User: The target is a MaoC-like domain-containing protein from Burkholderiales: MQNETTLKAGATMSFRKTMTVAEQAFFTGISGNLAPLHVDAAAAREAGFTNMLSFEMAVLALASTCLNRIAGKAWRLGKLDLAFDAPVVVGSTIEAIATVTGVAATALTFDVRCVIDTEDGGRQVIGGTAAMLPLVG
The starting minibinder, 91 residues long, is: GLDEDALRVTVTDGDRTVEITFREFLEELREDDPNLADIVEEMAISPDDSITVSYDAEQDAIEFSNEATGTSLTLNGFAPEDFEEFFEALQ

Predicted complex (target, then binder):
């Protein structure tokens, strides 16, 4: 029953992507979220940011890539329990990282992080846990 | 699908390097760990992709990466003797 040998605690999948104005525009259309901090650069600059803020859910979506790739086709995303630790501006390169913490017939569990590059090194912008559940059931 | 004979895999421990086709690499990997082979197979999306496999003996870690897609898989607890056996099988 256990999806095997690769899925031990400590196995880690990562995925890096630069989130540009193109991704921002697509996610605006997907979400319908027109909050000025996300769609109006002048409003974002007035609030003290260098560009519009990336959508938190769009940044989080990069972690789902990690989860599906490491878990494989018999599993689906079942649970996320995480915090959005810091805002991300459009144009940032984000690294999503999923690390296996548990393997069982009923769930695969993970630590999840998203990190951006800064002048000071990496900064975590999302942190928490996830569970992948059996597809059938 | 992908042309697995055209797509290349580079395997290194920092001192030694082997380059083989994706098909040959997957055949060897699948004998040892079919689930891992499936994961690695799906890391290659385009004929222009290349897969790098790097072993770090200080950390007992093996990393599979595809720079074209920004994807990396790291497995810990990979003993040097196990890597040596795998590396020899690729030659």
Where do they meet?

Expert: Binder strand 5 pairs with the target strand running from Gly10 to Arg16, while binder helix 2 rests against target Thr6 and Ile70. Nothing here is measured: structures and binding effects alike are computed. Each mutant is compared with the working design, the best binder so far.

User: Binder Thr74 shares a backbone hydrogen bond with target Thr12. T74E would impair recognition. True?

Expert: Not true; predicted recognition stays steady, so the swap is set aside. Glu74 keeps the bond, which needs no particular side chain.

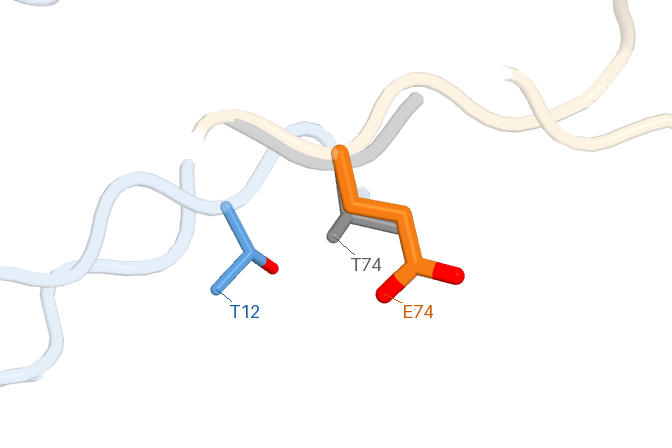
T74E beside target Thr12, with the old side chain gray, the new one orange and target residues blue. Throughout, dashed lines are the polar contacts of just the one model drawn; the text goes by what most predictions agree on, which may be fewer bonds.

User: Binder Gly70 pairs with target Arg16, and Leu73 packs against target Met13 and Ile70. True or false: G70V with L73R changes binding very little.

Expert: False; predicted binding deteriorates sharply, and no reliable complex emerges. A charge in that hydrophobic patch is a plausible cause, though Val70 may contribute.

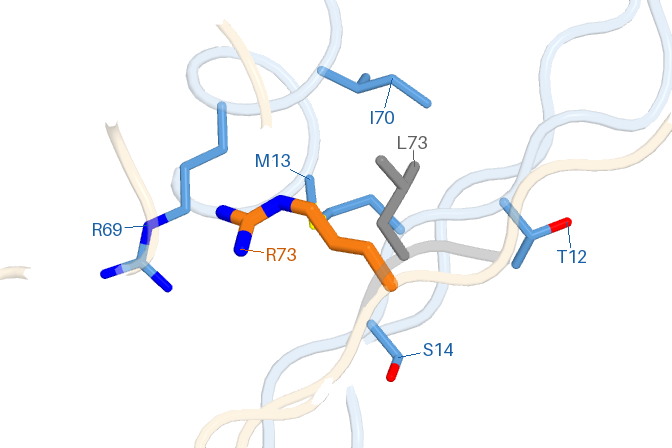
L73R, overlaid on the earlier pose, with target Met13, Arg69 and Ile70.

User: Binder Leu36 packs and hydrogen-bonds with target Thr6. Is binding preserved with L36Y plus L73A, at the Met13 and Ile70 patch?

Expert: No, it is predicted to fall steeply, with no dependable docking. Alanine may leave the patch underfilled, or tyrosine may crowd the target's loop.

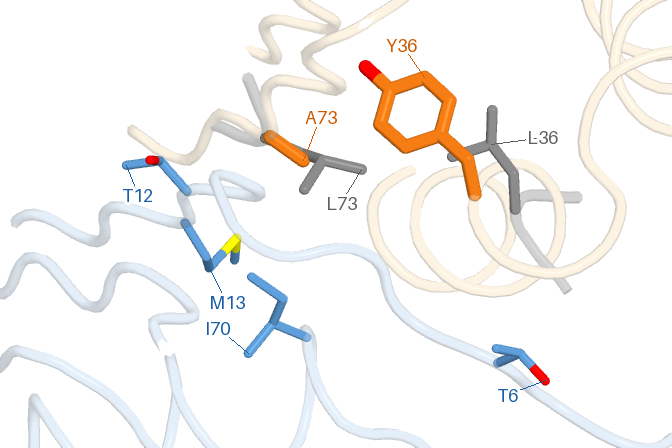
L36Y and L73A with target Thr6, Met13 and Ile70.

User: Binder Asn35 grazes target Glu4 and Thr6, and Ala68 has no lasting contact. Does N35H with A68Q lose or gain affinity?

Expert: It gains predicted affinity and becomes the working design. His35 packs against target Leu7, and binder Ser72 adds a hydrogen bond to target Ser14, while Gln68 stays clear. The ring plausibly covers leucine better than an amide does, though neither swap is tested alone.

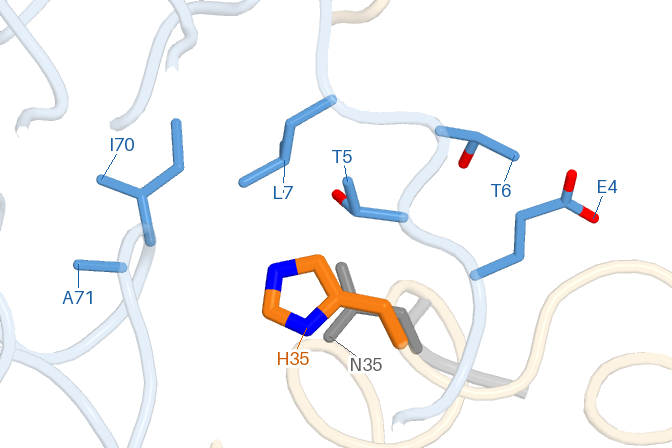
N35H with target Leu7, Ile70 and Ala71.

User: Binder Asn76 hydrogen-bonds to the backbone of target Gly10. Does N76P disrupt association?

Expert: No, predicted association is promoted, and Pro76 joins the working design. It lies against target Gly10, and its backbone hydrogen-bonds to target Lys8. Its rigid ring probably suits the strand's end, where the target's glycine leaves room.

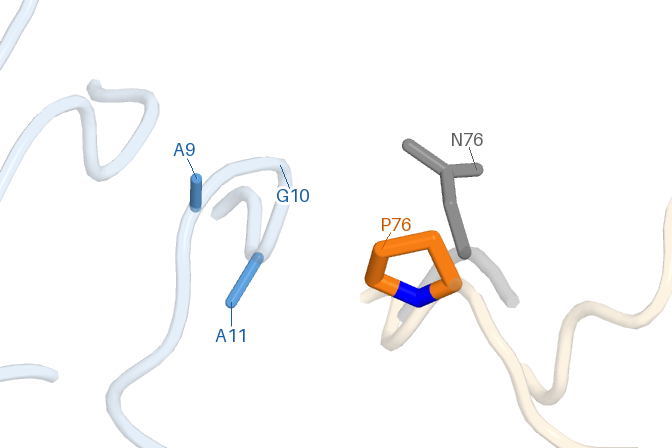
N76P with target Ala9, Gly10 and Ala11.

User: Binder Thr74 pairs with target Thr12, and Leu75 packs against target Thr6. T74V with L75H would impair recognition. True?

Expert: True, in the prediction. Val74 keeps the pairing, but His75 only brushes Thr6. Binder Asp33 gains contact with that threonine while Leu36 loses it, and His35 loses a hydrogen bond to the backbone of target Ile70. The polar ring at 75 seems the likelier cause.

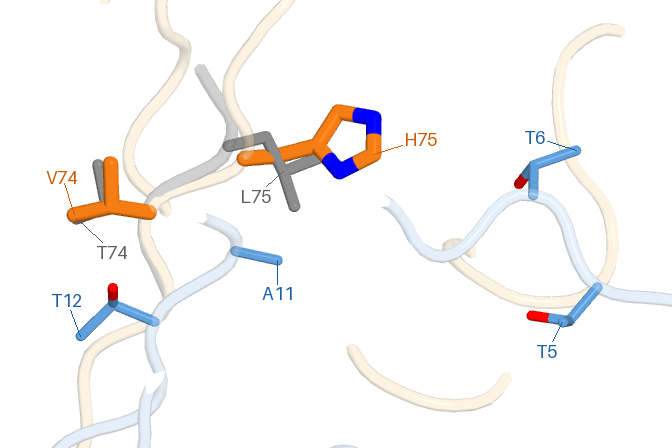
T74V and L75H with target Thr6, Ala11 and Thr12.

User: Binder Ser72 bonds to target Ser14 through backbone and side chain, and Phe78 touches target Met1. True or false: S72K with F78L changes binding very little.

Expert: True, as modelled, so the working design stands. Lys72 retains just the backbone bond, and Leu78 leaves Met1. Both lost contacts appear dispensable.

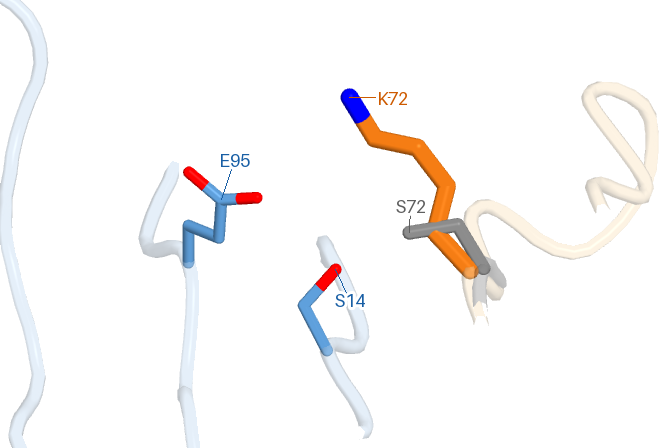
S72K with target Ser14 and Glu95.

User: In helix 3, binder Glu85 has no regular target partner, and Phe86 rests on target Met1. Is binding preserved with E85Q and F86L?

Expert: Yes, predicted binding is essentially preserved, and neither swap is kept. Neither new residue holds a contact. The target's chain end is probably too mobile to anchor much.

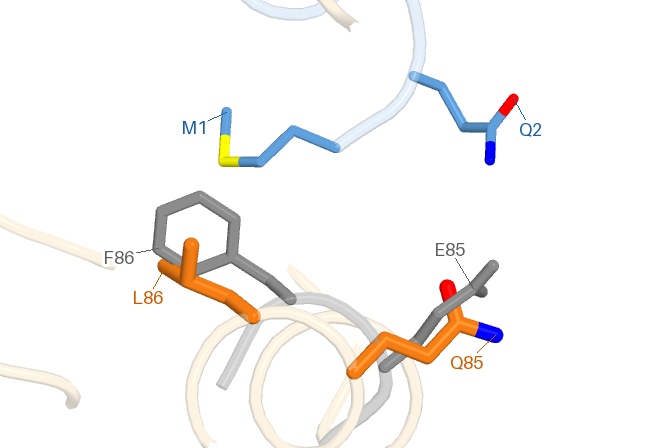
E85Q and F86L with target Met1 and Gln2.

User: Binder Leu36 packs against target Met1 and Thr6, and Phe86 against Met1. Does L36T with F86V lose or gain affinity?

Expert: Neither gain nor loss is predicted, so the working design stays. Both smaller residues let go, and binder Leu75 loses target Thr6, while His35 picks up target Ala71. Leucine's packing at 36 seems optional.

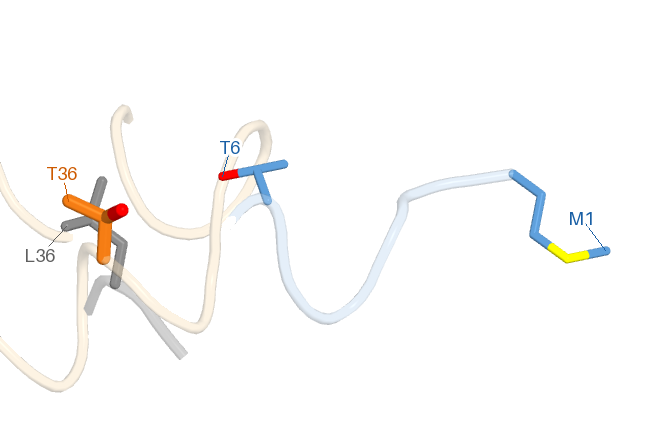
L36T with target Met1 and Thr6.

User: Take that same Leu36, along with binder Gly77, which skims target Lys8. Does L36R with G77L disrupt association?

Expert: Yes, predicted association is severely disrupted, leaving no trustworthy pose. Position 36 may accept a smaller residue but not a long, charged one, or the binder's loop may need glycine's flexibility.

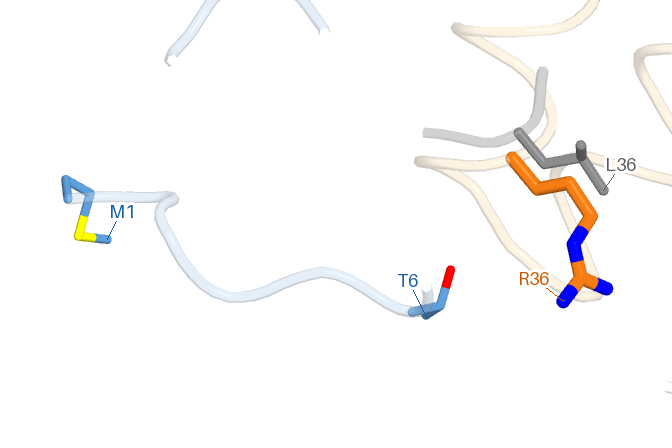
L36R with target Met1 and Thr6.

User: Binder Ile39 packs against target Ile70, and Pro76 engages target Lys8 and Gly10. I39F with P76M would impair recognition. True?

Expert: True; predicted recognition falls drastically, and the complex has no convincing arrangement. Phenylalanine may overfill the space by Ile70, and methionine gives up proline's rigidity. Either could be responsible.

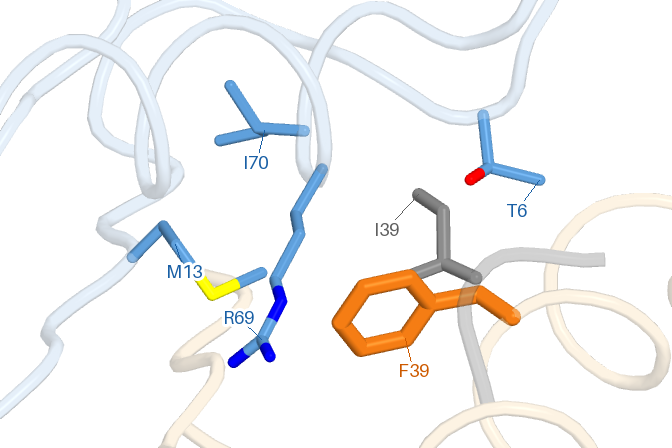
I39F with target Thr6, Met13 and Ile70.

User: Binder Leu75 sits against target Thr6. True or false: L75F changes binding very little.

Expert: False; modelled binding deteriorates. Phe75 reaches target Leu7, Lys8 and Ala11, but binder Leu36 loses target Thr6, and the hydrogen bonds from His35 to target Ile70 and from Ser72's side chain to target Ser14 disappear. As with histidine, a ring here seems to shift its neighbours out of place.

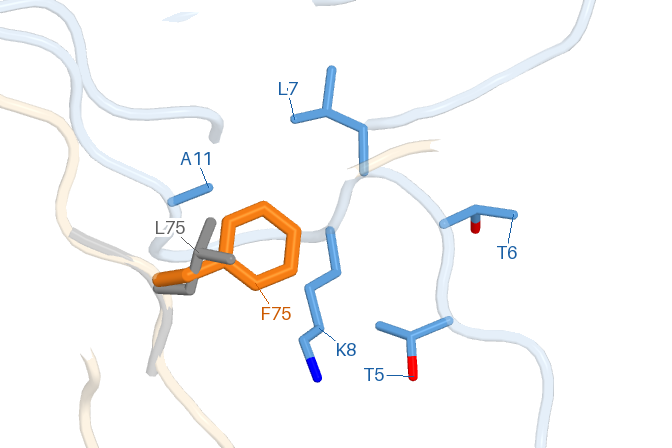
L75F with target Thr6, Leu7, Lys8 and Ala11.

User: Binder Glu42 has no persistent contact, and Thr69 lightly touches target Phe15 and Arg16. Is binding preserved with E42S and T69E?

Expert: Preserved and improved, by prediction, so both enter the working design. Ser42 grazes target Arg69, Glu69 still only skims Phe15 and Arg16, and binder Thr71 gains a hydrogen bond to the backbone of target Ser14. An acid may suit the nearby arginines, but these faint contacts don't settle the cause.

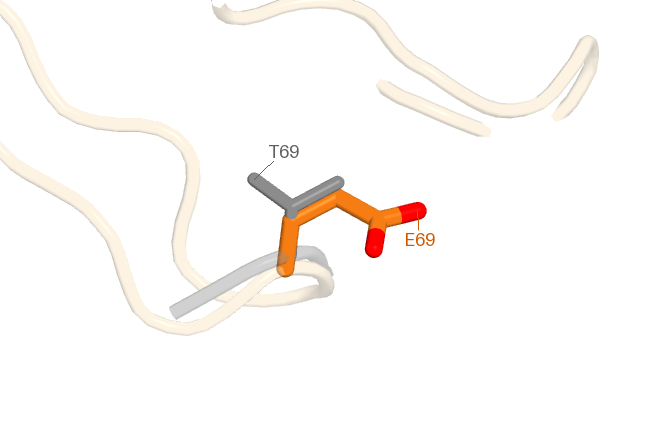
T69E, with no target residue close enough to draw.

User: Binder Ile39 contacts target Ile70, and Gly70 pairs with target Arg16. Does I39M with G70D lose or gain affinity?

Expert: It loses predicted affinity. Met39 reaches target Thr6 as well as Ile70, and Asp70 keeps the pairing and leans on Arg16, but binder Leu73 loses target Ile70. The added bulk may loosen that hydrophobic cluster.

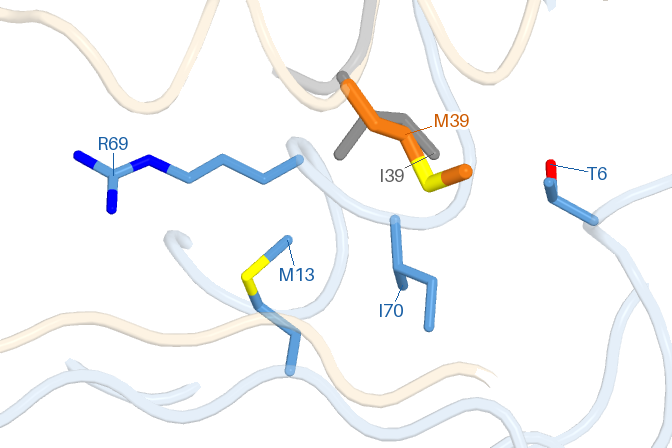
I39M with target Thr6, Met13 and Ile70.

User: Binder Thr71 packs against target Phe15 and hydrogen-bonds to target Arg69 and the Ser14 backbone. Does T71S, with G70D opposite target Arg16, disrupt association?

Expert: Yes, predicted association is disrupted. Ser71 keeps Phe15 but loses both hydrogen bonds. Salt bridges from binder Asp70 to target Arg16 and from binder Glu69 to target Arg69 don't compensate. Threonine's methyl may help aim its hydroxyl, though Asp70, present in both weakened mutants, is also suspect.

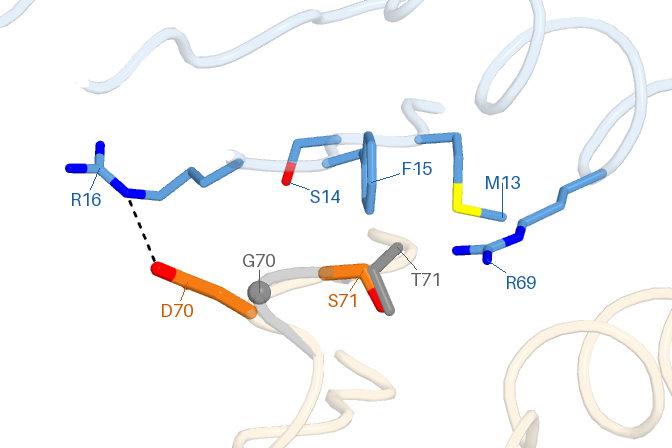
G70D and T71S with target Ser14, Phe15, Arg16 and Arg69.

User: Binder Asn66, in strand 4, makes no stable target contact. N66G would impair recognition. True?

Expert: True, and the predicted loss is large. Gly66 makes no contact either, so the interface doesn't explain it. Glycine may loosen the sheet supporting strand 5.

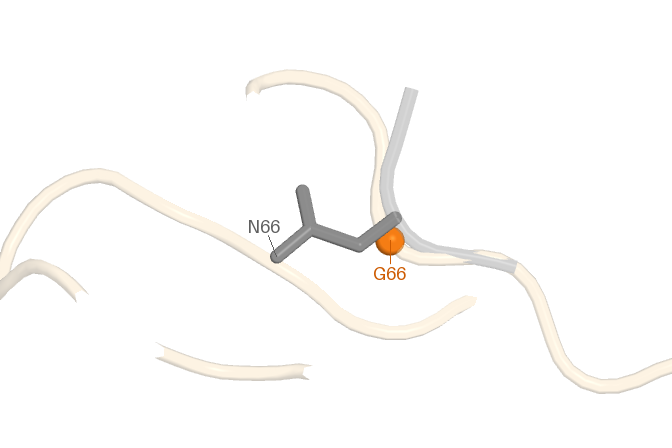
N66G, with no target residue near enough to show.

User: Which design comes out best overall?

Expert: The one carrying N35H, E42S, A68Q, T69E and N76P, with a confidently modelled interface and far better predicted binding than the start: GLDEDALRVTVTDGDRTVEITFREFLEELREDDPHLADIVESMAISPDDSITVSYDAEQDAIEFSNEQEGTSLTLPGFAPEDFEEFFEALQ

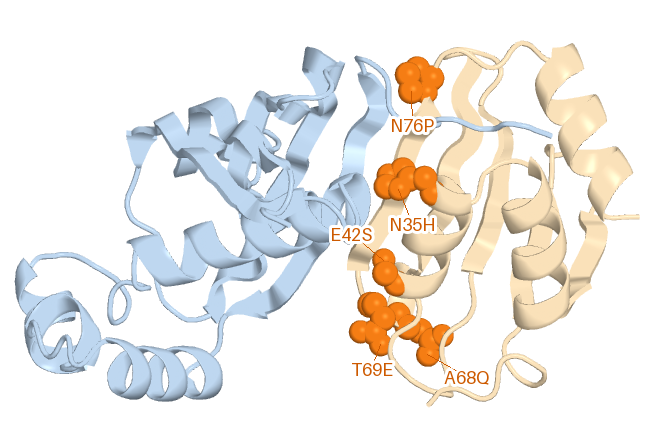
The final complex, target pale blue and binder pale orange, with changed side chains as orange spheres.

User: What does this target want from a binder?

Expert: The predictions favor a strand whose backbone at binder positions 70, 72 and 74 pairs with target Arg16, Ser14 and Thr12, with some side-chain freedom at 72 and 74. They favor aliphatic Ile39 and Leu73 against target Ile70, with Leu73 also covering Met13, and Thr71 hydrogen-bonding to target Ser14 and Arg69. At the edge, they favor His35 against target Leu7 and Ala71, and compact Pro76 against target Gly10 and Ala11. Contacts with target Met1 seem to matter little.

They disfavor rings at binder position 75 and glycine at 66. With less certainty, since those swaps come in pairs, they also disfavor replacing Gly70, Thr71 or Leu73, or enlarging positions 36, 39 and 77, even where a swap brings new contacts.